Scientist: The target is the ECF RNA polymerase sigma factor SigE from Planctomycetia: MASETQPDWACLVDKHAERVFRIAYRILGSVQDAEDVSQNVFSEAVKLHAAGPIQSWLGLFVRLASLRALDMRRSRRSVLQLIESDRATQSGPAEEAIGAELAVWLREATSRLPDQQAAVFSLTYYEHLDRGTIAEVLEIEPEAVSTCLYKARKRLRSELQVLDGGTE

The starting minibinder is: MKKKLSKAEEIEFDNFQNLIVIFFVINSSKNKSGLSKSLKKRLKKLVEKGLEKYGPYFEDFEEIKKALRKR

Folding the sequences together gives this model.
């Protein structure tokens, strides 16, 4: 009895829930927070569909998952940041300690990227989407995808040189 | 097909995925990146170790293996 044809929401959830959760979890580091974001993403998608046509479900879910996770991360960071605990598995060998340090650094460095660069970077490396698909998802030109990726990589390499302690 | 990971394994997998991303970012440079040979060697070892445990969980496993062989 809807005023418009409803998509198969069960099918959409089944197809996209794992990806939505992983994107959110990668940003937030918390299973519960990622589940909360996932619920919000699907609820928001229902409202957006009611407000107008959706050109790409994949693009919508990826965008919403990324943005809502970043919003929640900023909110939680401002409240809980002062109580820092060790989140990375650390071990005695220097090799594994360097690995843990680098993983924490990348998570933090990604959060400092401008939103479009962070989205393009994440879609490329964590969701394995190609340039054309990313351009469609984000509704930007393929050249903008290339530029964002270039800028993100350049910034991250520069920061990594500083962390490495400077073989120049 | 894939086994369900424990919460601890999901954290470890996430950290390892970040190391792979760093490996690809370094690999995208045409010129010497200014990073030490020691760091590059250690990163390659960490990625190889993680692929032994988590390789089946990556959609682009073959591309990762190819990049490791090249570098």
């Amino acid at each position: 009895m809807a005023s418009e044809t409803q998509p198969d929401w069960a099918c959409l959830v089944d197809k996209h829930a794992e990806r939505v959760f992983r994107i959110a979890y990668r940003i937030l580091g918390s299973v519960q927070d990622a589940e909360d974001v996932s619920q919000n993403v699907f609820s928001e998608a229902v409202k957006l569909h009611a407000a107008g046509p959706i050109q790409s479900w994949l693009g919508l879910f990826v965008r919403l998952a990324s943005l809502r996770a970043l919003d929640m991360r900023r909110s939680r960071r401002s409240v809980l940041q002062l109580i820092e605990s060790d989140r990375a598995t650390q071990s005695g060998p220097a090799e594994e300690a360097i690995g843990a340090e680098l993983a924490v650094w990348l998570r933090e460095a990604t959060s400092r990227l401008p939103d479009q660069q962070a989205a393009v970077f994440s879609l490329t490396y964590y969701e394995h989407l190609d340039r054309g698909t990313i351009a469609e998802v984000l509704e930007i030109e393929p050249e903008a995808v290339s530029t964002c990726l270039y800028k993100a990589r350049k910034r991250l390499r520069s920061e990594l040189q500083v962390l490495d302690g400077g073989t120049e | 097909m894939k086994k369900k990971l424990s919460k601890a394994e999901e954290i470890e997998f996430d950290n390892f995925q970040n190391l792979i991303v760093i490996f690809f970012v370094i690999n995208s440079s045409k010129n010497k990146s200014g990073l030490s040979k020691s760091l590059k060697k250690r990163l390659k070892k960490l990625v190889e170790k993680g692929l032994e445990k988590y390789g089946p969980y990556f959609e682009d496993f073959e591309e990762i293996k190819k990049a490791l062989r090249k570098r």

Colleague: Every structure and effect here is computed by prediction rather than measured.

Scientist: Is R42K a predicted upgrade for binding?

Colleague: No, it's a sideways move, so the parent stays. In the binder's second helix, R42 rests against target I98. Lysine keeps the charge but only grazes I98, suggesting that contact matters little.

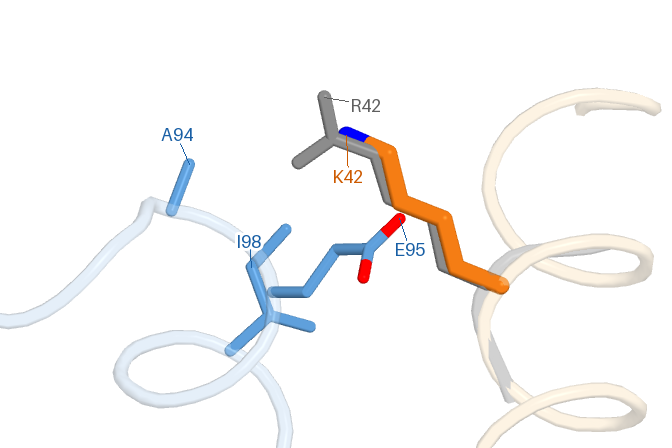
R42K near target A94, E95 and I98, with the old side chain gray, the new one orange and target residues blue. The close-ups each come from a single predicted structure, whose polar contacts are dashed; only those that persist from model to model count as bonds in the text.

Scientist: Could Q17M boost predicted affinity?

Colleague: No, it likely reduces it. Q17, in the binder's first helix, hydrogen-bonds to target R26 and touches target Y126. Methionine keeps only the Y126 contact, so losing the polar bond is the probable cost.

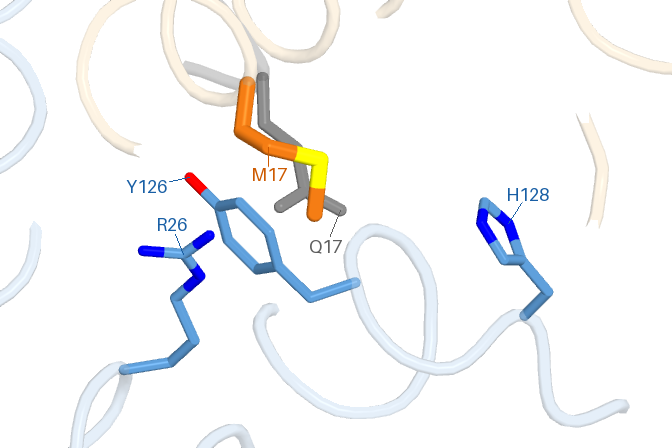
Q17M with target R26, Y126 and H128.

Scientist: True or false: N18L weakens predicted binding.

Colleague: True, and greatly. On the first helix, N18 hydrogen-bonds to target Y126 and the backbone of A103. Leucine lies against target L106, R107 and Y126 but can make neither bond, and binder V21, I22 and F24 lose contacts too. This spot seems to need a polar group.

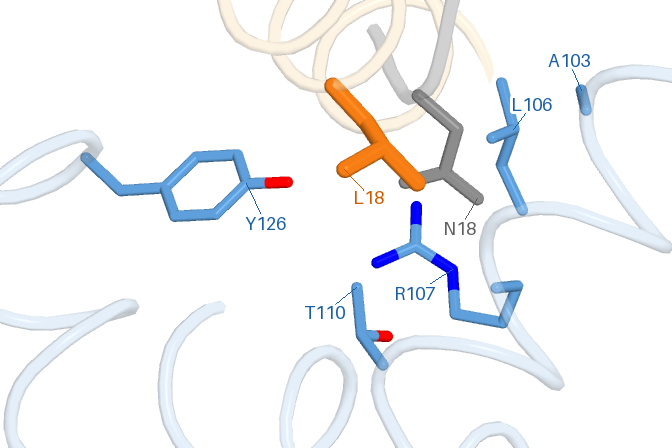
N18L among target A103, L106, R107 and Y126.

Scientist: What would you anticipate from I11Y?

Colleague: A predicted improvement, and this variant becomes the parent. The first-helix isoleucine only brushes target R87, and tyrosine only brushes target V104, so the contacts don't explain the gain.

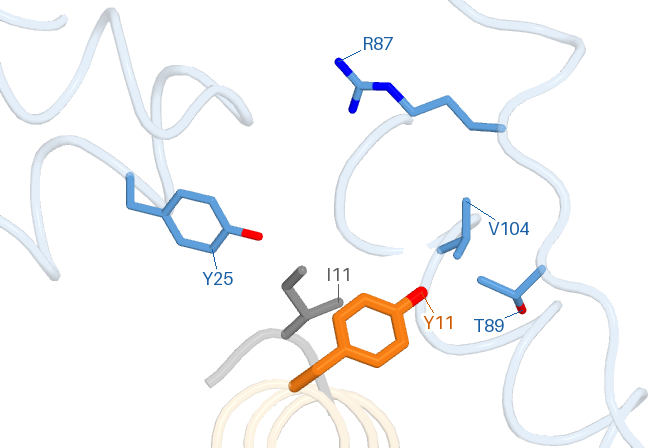
I11Y with target Y25, R87, T89 and V104.

Scientist: Assume K32E is introduced. Is binding predicted to drop?

Colleague: Yes, so it is set aside. This reverses a charge in the loop after the binder's first helix, where neither residue steadily contacts the target. Binder Q17 and E59 lose their packing on target Y126 and H128, with no evident link to the mutation.

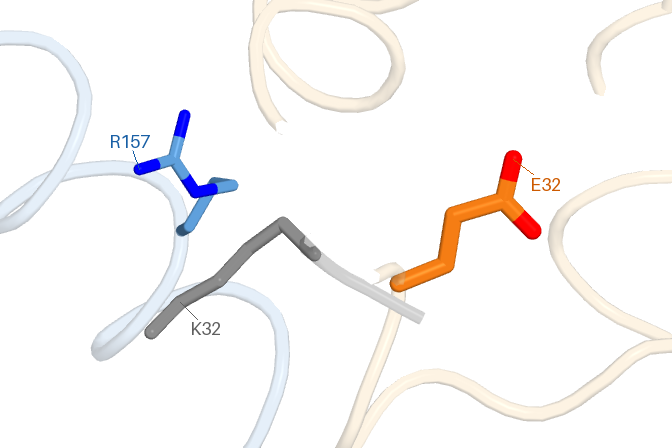
K32E and target R157.

Scientist: Are Y11Q, N18Y, L19Q and V21L together a predicted upgrade?

Colleague: No, a severe downgrade, with no reliable bound arrangement. All lie in the first helix. In the parent, L19 meets target G99 and L102, while V21 nestles among target L106, F121, Y125 and Y126. Added polarity at 19 or bulk at 18 and 21 could disrupt the fit, but no single mutation can be blamed.

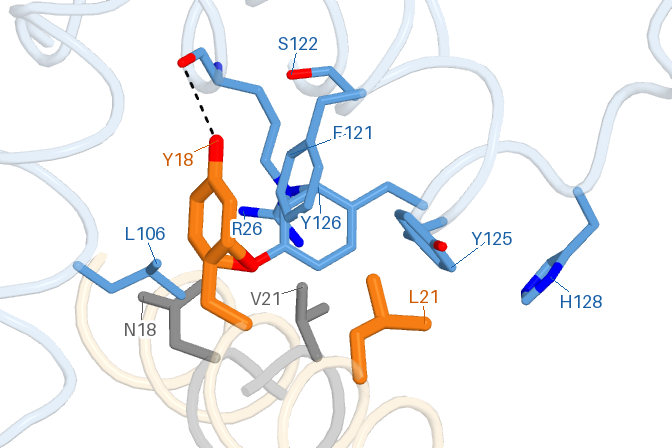
N18Y and V21L with target L106, F121, Y125 and Y126.

Scientist: Could S29A strengthen the modelled binding?

Colleague: No, it likely weakens it, and serine stays. In the binder's loop, alanine drops the hydroxyl and packs against target R157, which serine only skims in this parent. Binder Q17 loses touch with target Y126, but the cause of the decline is unclear.

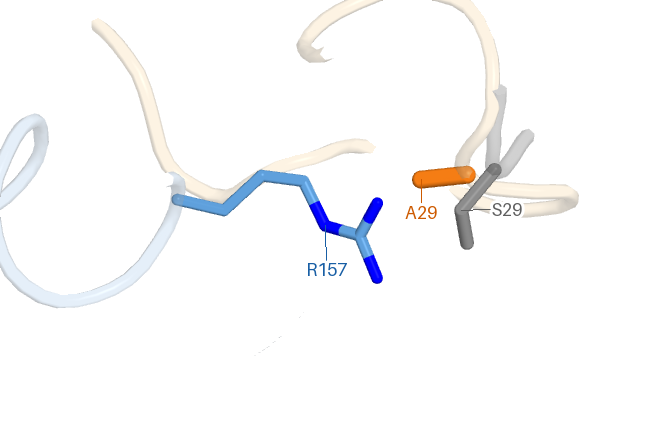
S29A beside target R157.

Scientist: True or false: L19G makes a weaker binder in the predictions.

Colleague: True, much weaker. Binder L19 covers target G99 and L102, whereas glycine makes no lasting contact. That probably leaves a hydrophobic gap, and glycine's flexibility may also loosen the first helix.

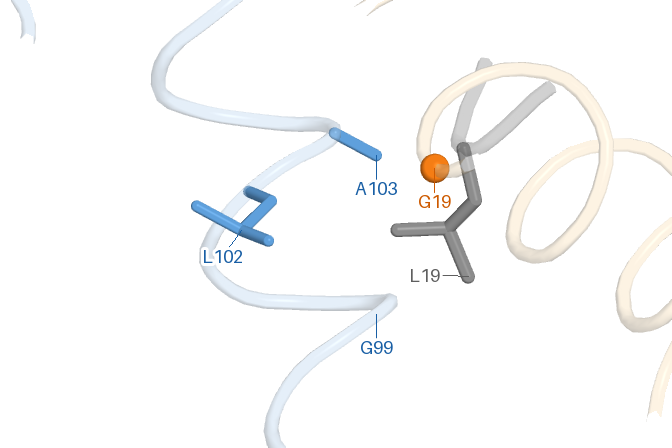
L19G with target G99, L102 and A103.

Scientist: What do you expect from M1L, V25A, I26R and E59F together?

Colleague: A steep predicted decline, with the binder no longer placed convincingly. In the parent's first helix, V25 lies against target F121 and Y125, and I26 against target L160. Shrinking one and charging the other plausibly spoils that hydrophobic packing. However, loop residue E59, which touches target H128, and the free-lying M1 also change, so the cause isn't isolated.

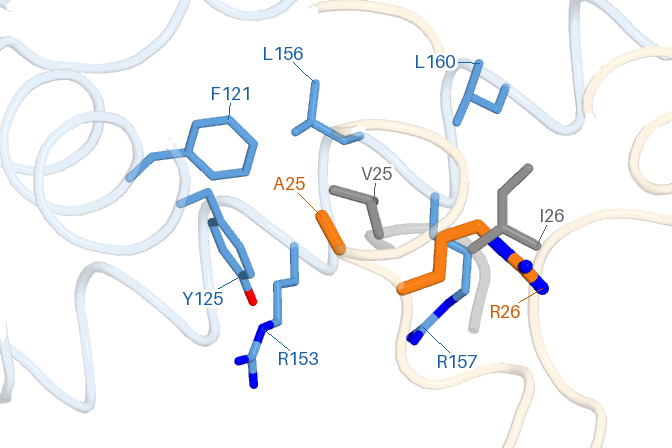
V25A and I26R with target F121, Y125, R157 and L160.

Scientist: With N18W, S28Y, S36K and L39S, is binding predicted to drop?

Colleague: Yes, sharply, and no trustworthy complex emerges. Bulky rings replace two first-helix hydrogen bonders, N18 and S28, the latter a partner of target R157. The binder's loop residue S36 and second-helix L39 both normally engage target D164. Any of these changes might be responsible.

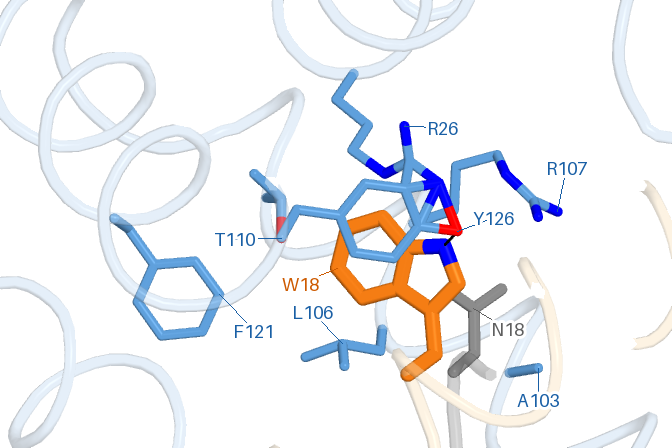
N18W among target A103, L106, R107 and Y126.

Scientist: Is D60Y a predicted upgrade on the parent?

Colleague: No, a downgrade. In the loop before the binder's third helix, both aspartate and tyrosine touch target H128. Binder E59 loses its own H128 contact, so the ring may displace its neighbor.

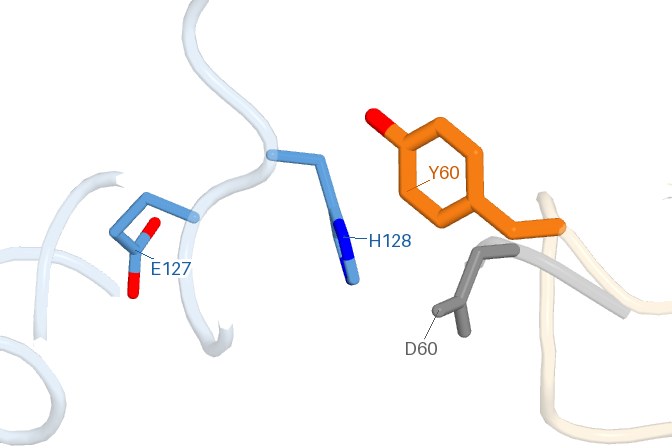
D60Y with target E127 and H128.

Scientist: Could L39F raise predicted affinity?

Colleague: No, it likely stays level, and leucine is kept. Phenylalanine in the second helix preserves the contact with target D164 and reaches target L102, while binder E59 slips off target H128. There appears to be room for a ring, without net benefit.

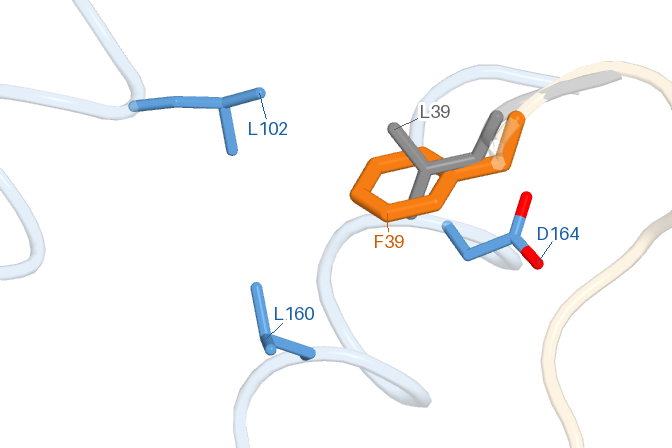
L39F with target L102, L160 and D164.

Scientist: True or false: N18Q lowers predicted affinity.

Colleague: False, it raises it, giving a new parent. Glutamine gives up the bond to target A103's backbone but keeps the one to Y126. It still packs against target A103 and L106, and adds R107 and Y126. Its extra carbon seems to supply packing like leucine's while retaining a polar tip.

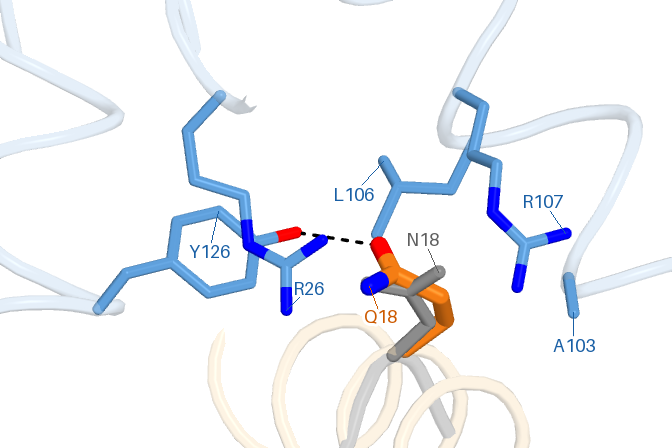
N18Q among target A103, L106, R107 and Y126.

Scientist: What would you anticipate from S29A, G34V, L35Y and D60N together?

Colleague: An improvement in predicted binding, so all four loop mutations carry forward. V34 packs against target Q161, which glycine hardly reaches. Y35 retains leucine's contacts with target L160 and Q161, leaves D164, and both touches R157 and hydrogen-bonds to its backbone. A29 only grazes target R157, and N60 stays against target H128. The new loop contacts are a plausible explanation, especially as S29A alone hurts an earlier parent, but no mutation can take sole credit.

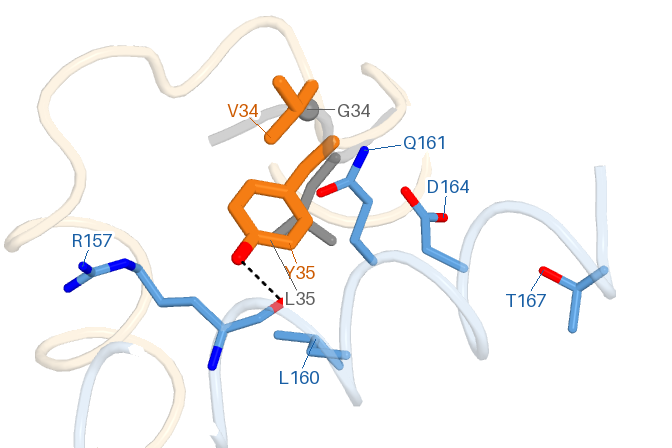
L35Y and G34V with target R157, L160, Q161 and D164.

Scientist: Assume K2R, L19V, A29L and S36A are introduced. Is binding predicted to fall?

Colleague: Yes, a long way, so the parent stands. The shorter V19 keeps target G99 but misses L102, and A36 loses serine's hydrogen bonds to target D164. L29 gains packing on target R157, yet binder V34 and Y35 lose Q161, and Y35 loses its backbone bond. Position 2 stays clear of the target. Several of these losses may contribute.

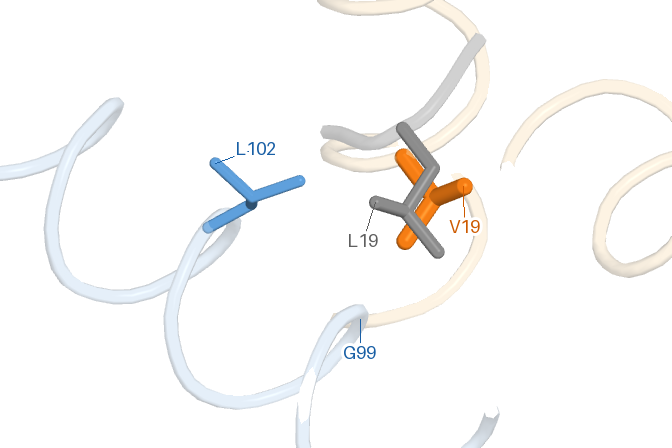
L19V with target G99 and L102.

Scientist: Is S28E an upgrade for predicted binding?

Colleague: No, it's about even, and isn't adopted. At the end of the first helix, serine hydrogen-bonds to target R157. Glutamate instead bonds to target Y125 and forms a salt bridge with target R153, apparently an equal trade.

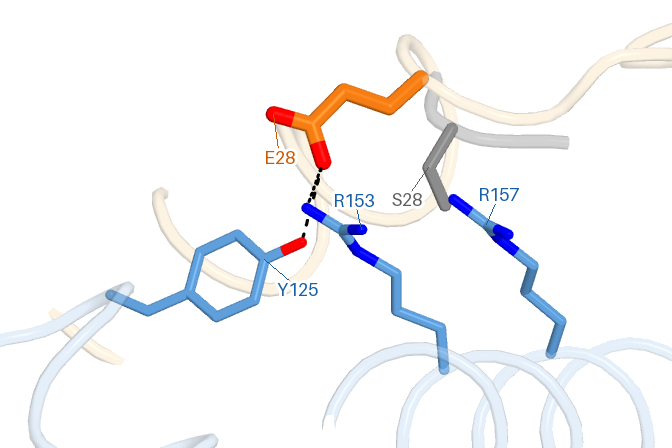
S28E with target Y125, R153 and R157.

Scientist: Could I22F boost the computed affinity?

Colleague: No, it likely cuts it heavily. First-helix I22 fits against target L102, W105 and L106. Phenylalanine keeps L106 and reaches L156 but loses the other two, while binder K49 loses its salt bridge to target E96. The ring is probably the wrong shape for this pocket.

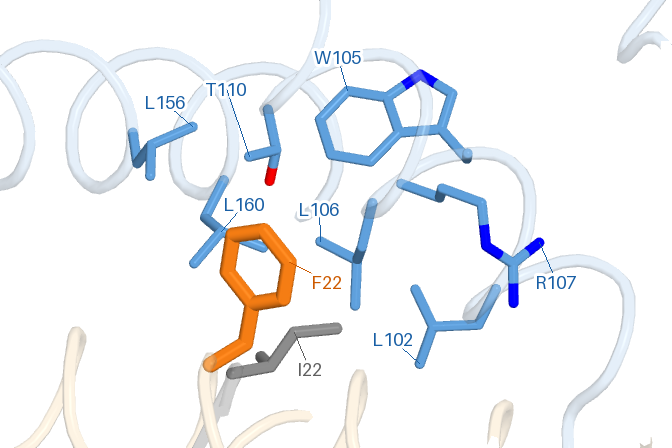
I22F among target L102, W105, L106 and L156.

Scientist: True or false: F61Y weakens predicted binding.

Colleague: False, it barely shifts, so the parent remains. The added hydroxyl is on the binder's third helix, where neither ring has a steady contact with the target.

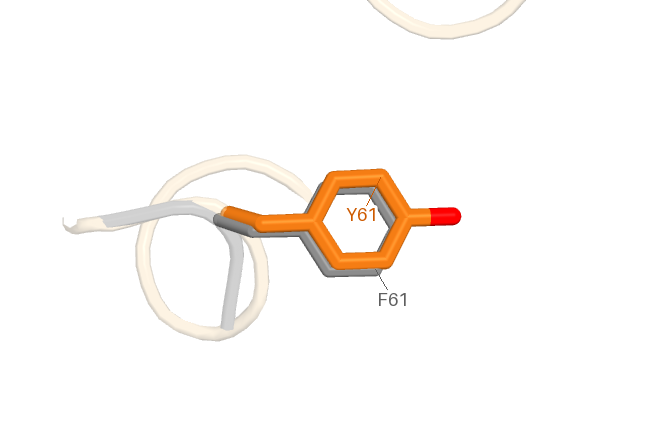
F61Y, with no target residue close enough to draw.

Scientist: Which design is best overall?

Colleague: The one carrying I11Y, N18Q, S29A, G34V, L35Y and D60N. It has a confidently modelled interface and is predicted to bind far better than the start: MKKKLSKAEEYEFDNFQQLIVIFFVINSAKNKSVYSKSLKKRLKKLVEKGLEKYGPYFENFEEIKKALRKR

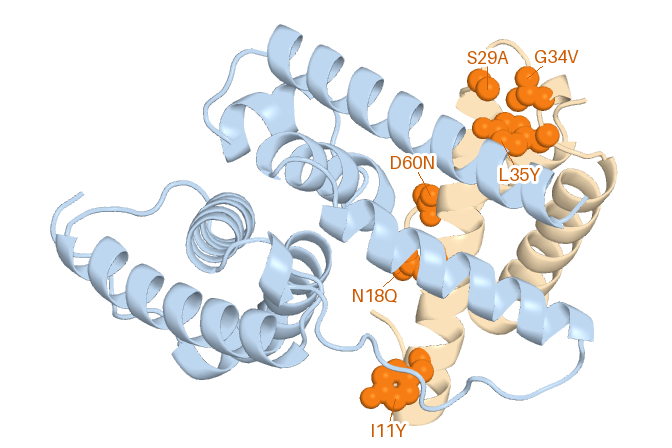
The final complex, with the target pale blue, the binder pale orange and side chains that differ from the start as orange spheres.

Scientist: What does this target want from a binder?

Colleague: The predictions favor a helix that lays binder L19, V21, I22, F24, V25 and I26 across target L102, W105, L106, F121, Y125, Y126 and L160. Fit matters here, with leucine preferred at 19 and isoleucine at 22. Alongside, they favor amides: binder Q17 bonding to target R26, and Q18 to target Y126. Binder D14 pairs with target R26 and R107, though it is never varied.

In the binder's loop, the favored combination has V34 and Y35 against target R157, L160 and Q161, with S36 bonding to target D164. Tyrosine is preferred to isoleucine at 11 for unclear reasons, and positions 28, 39, 42 and 61 tolerate the swaps tried. The predictions argue against nonpolar replacements at 17 or 18, glycine at 19, phenylalanine at 22, glutamate at 32 and tyrosine at 60.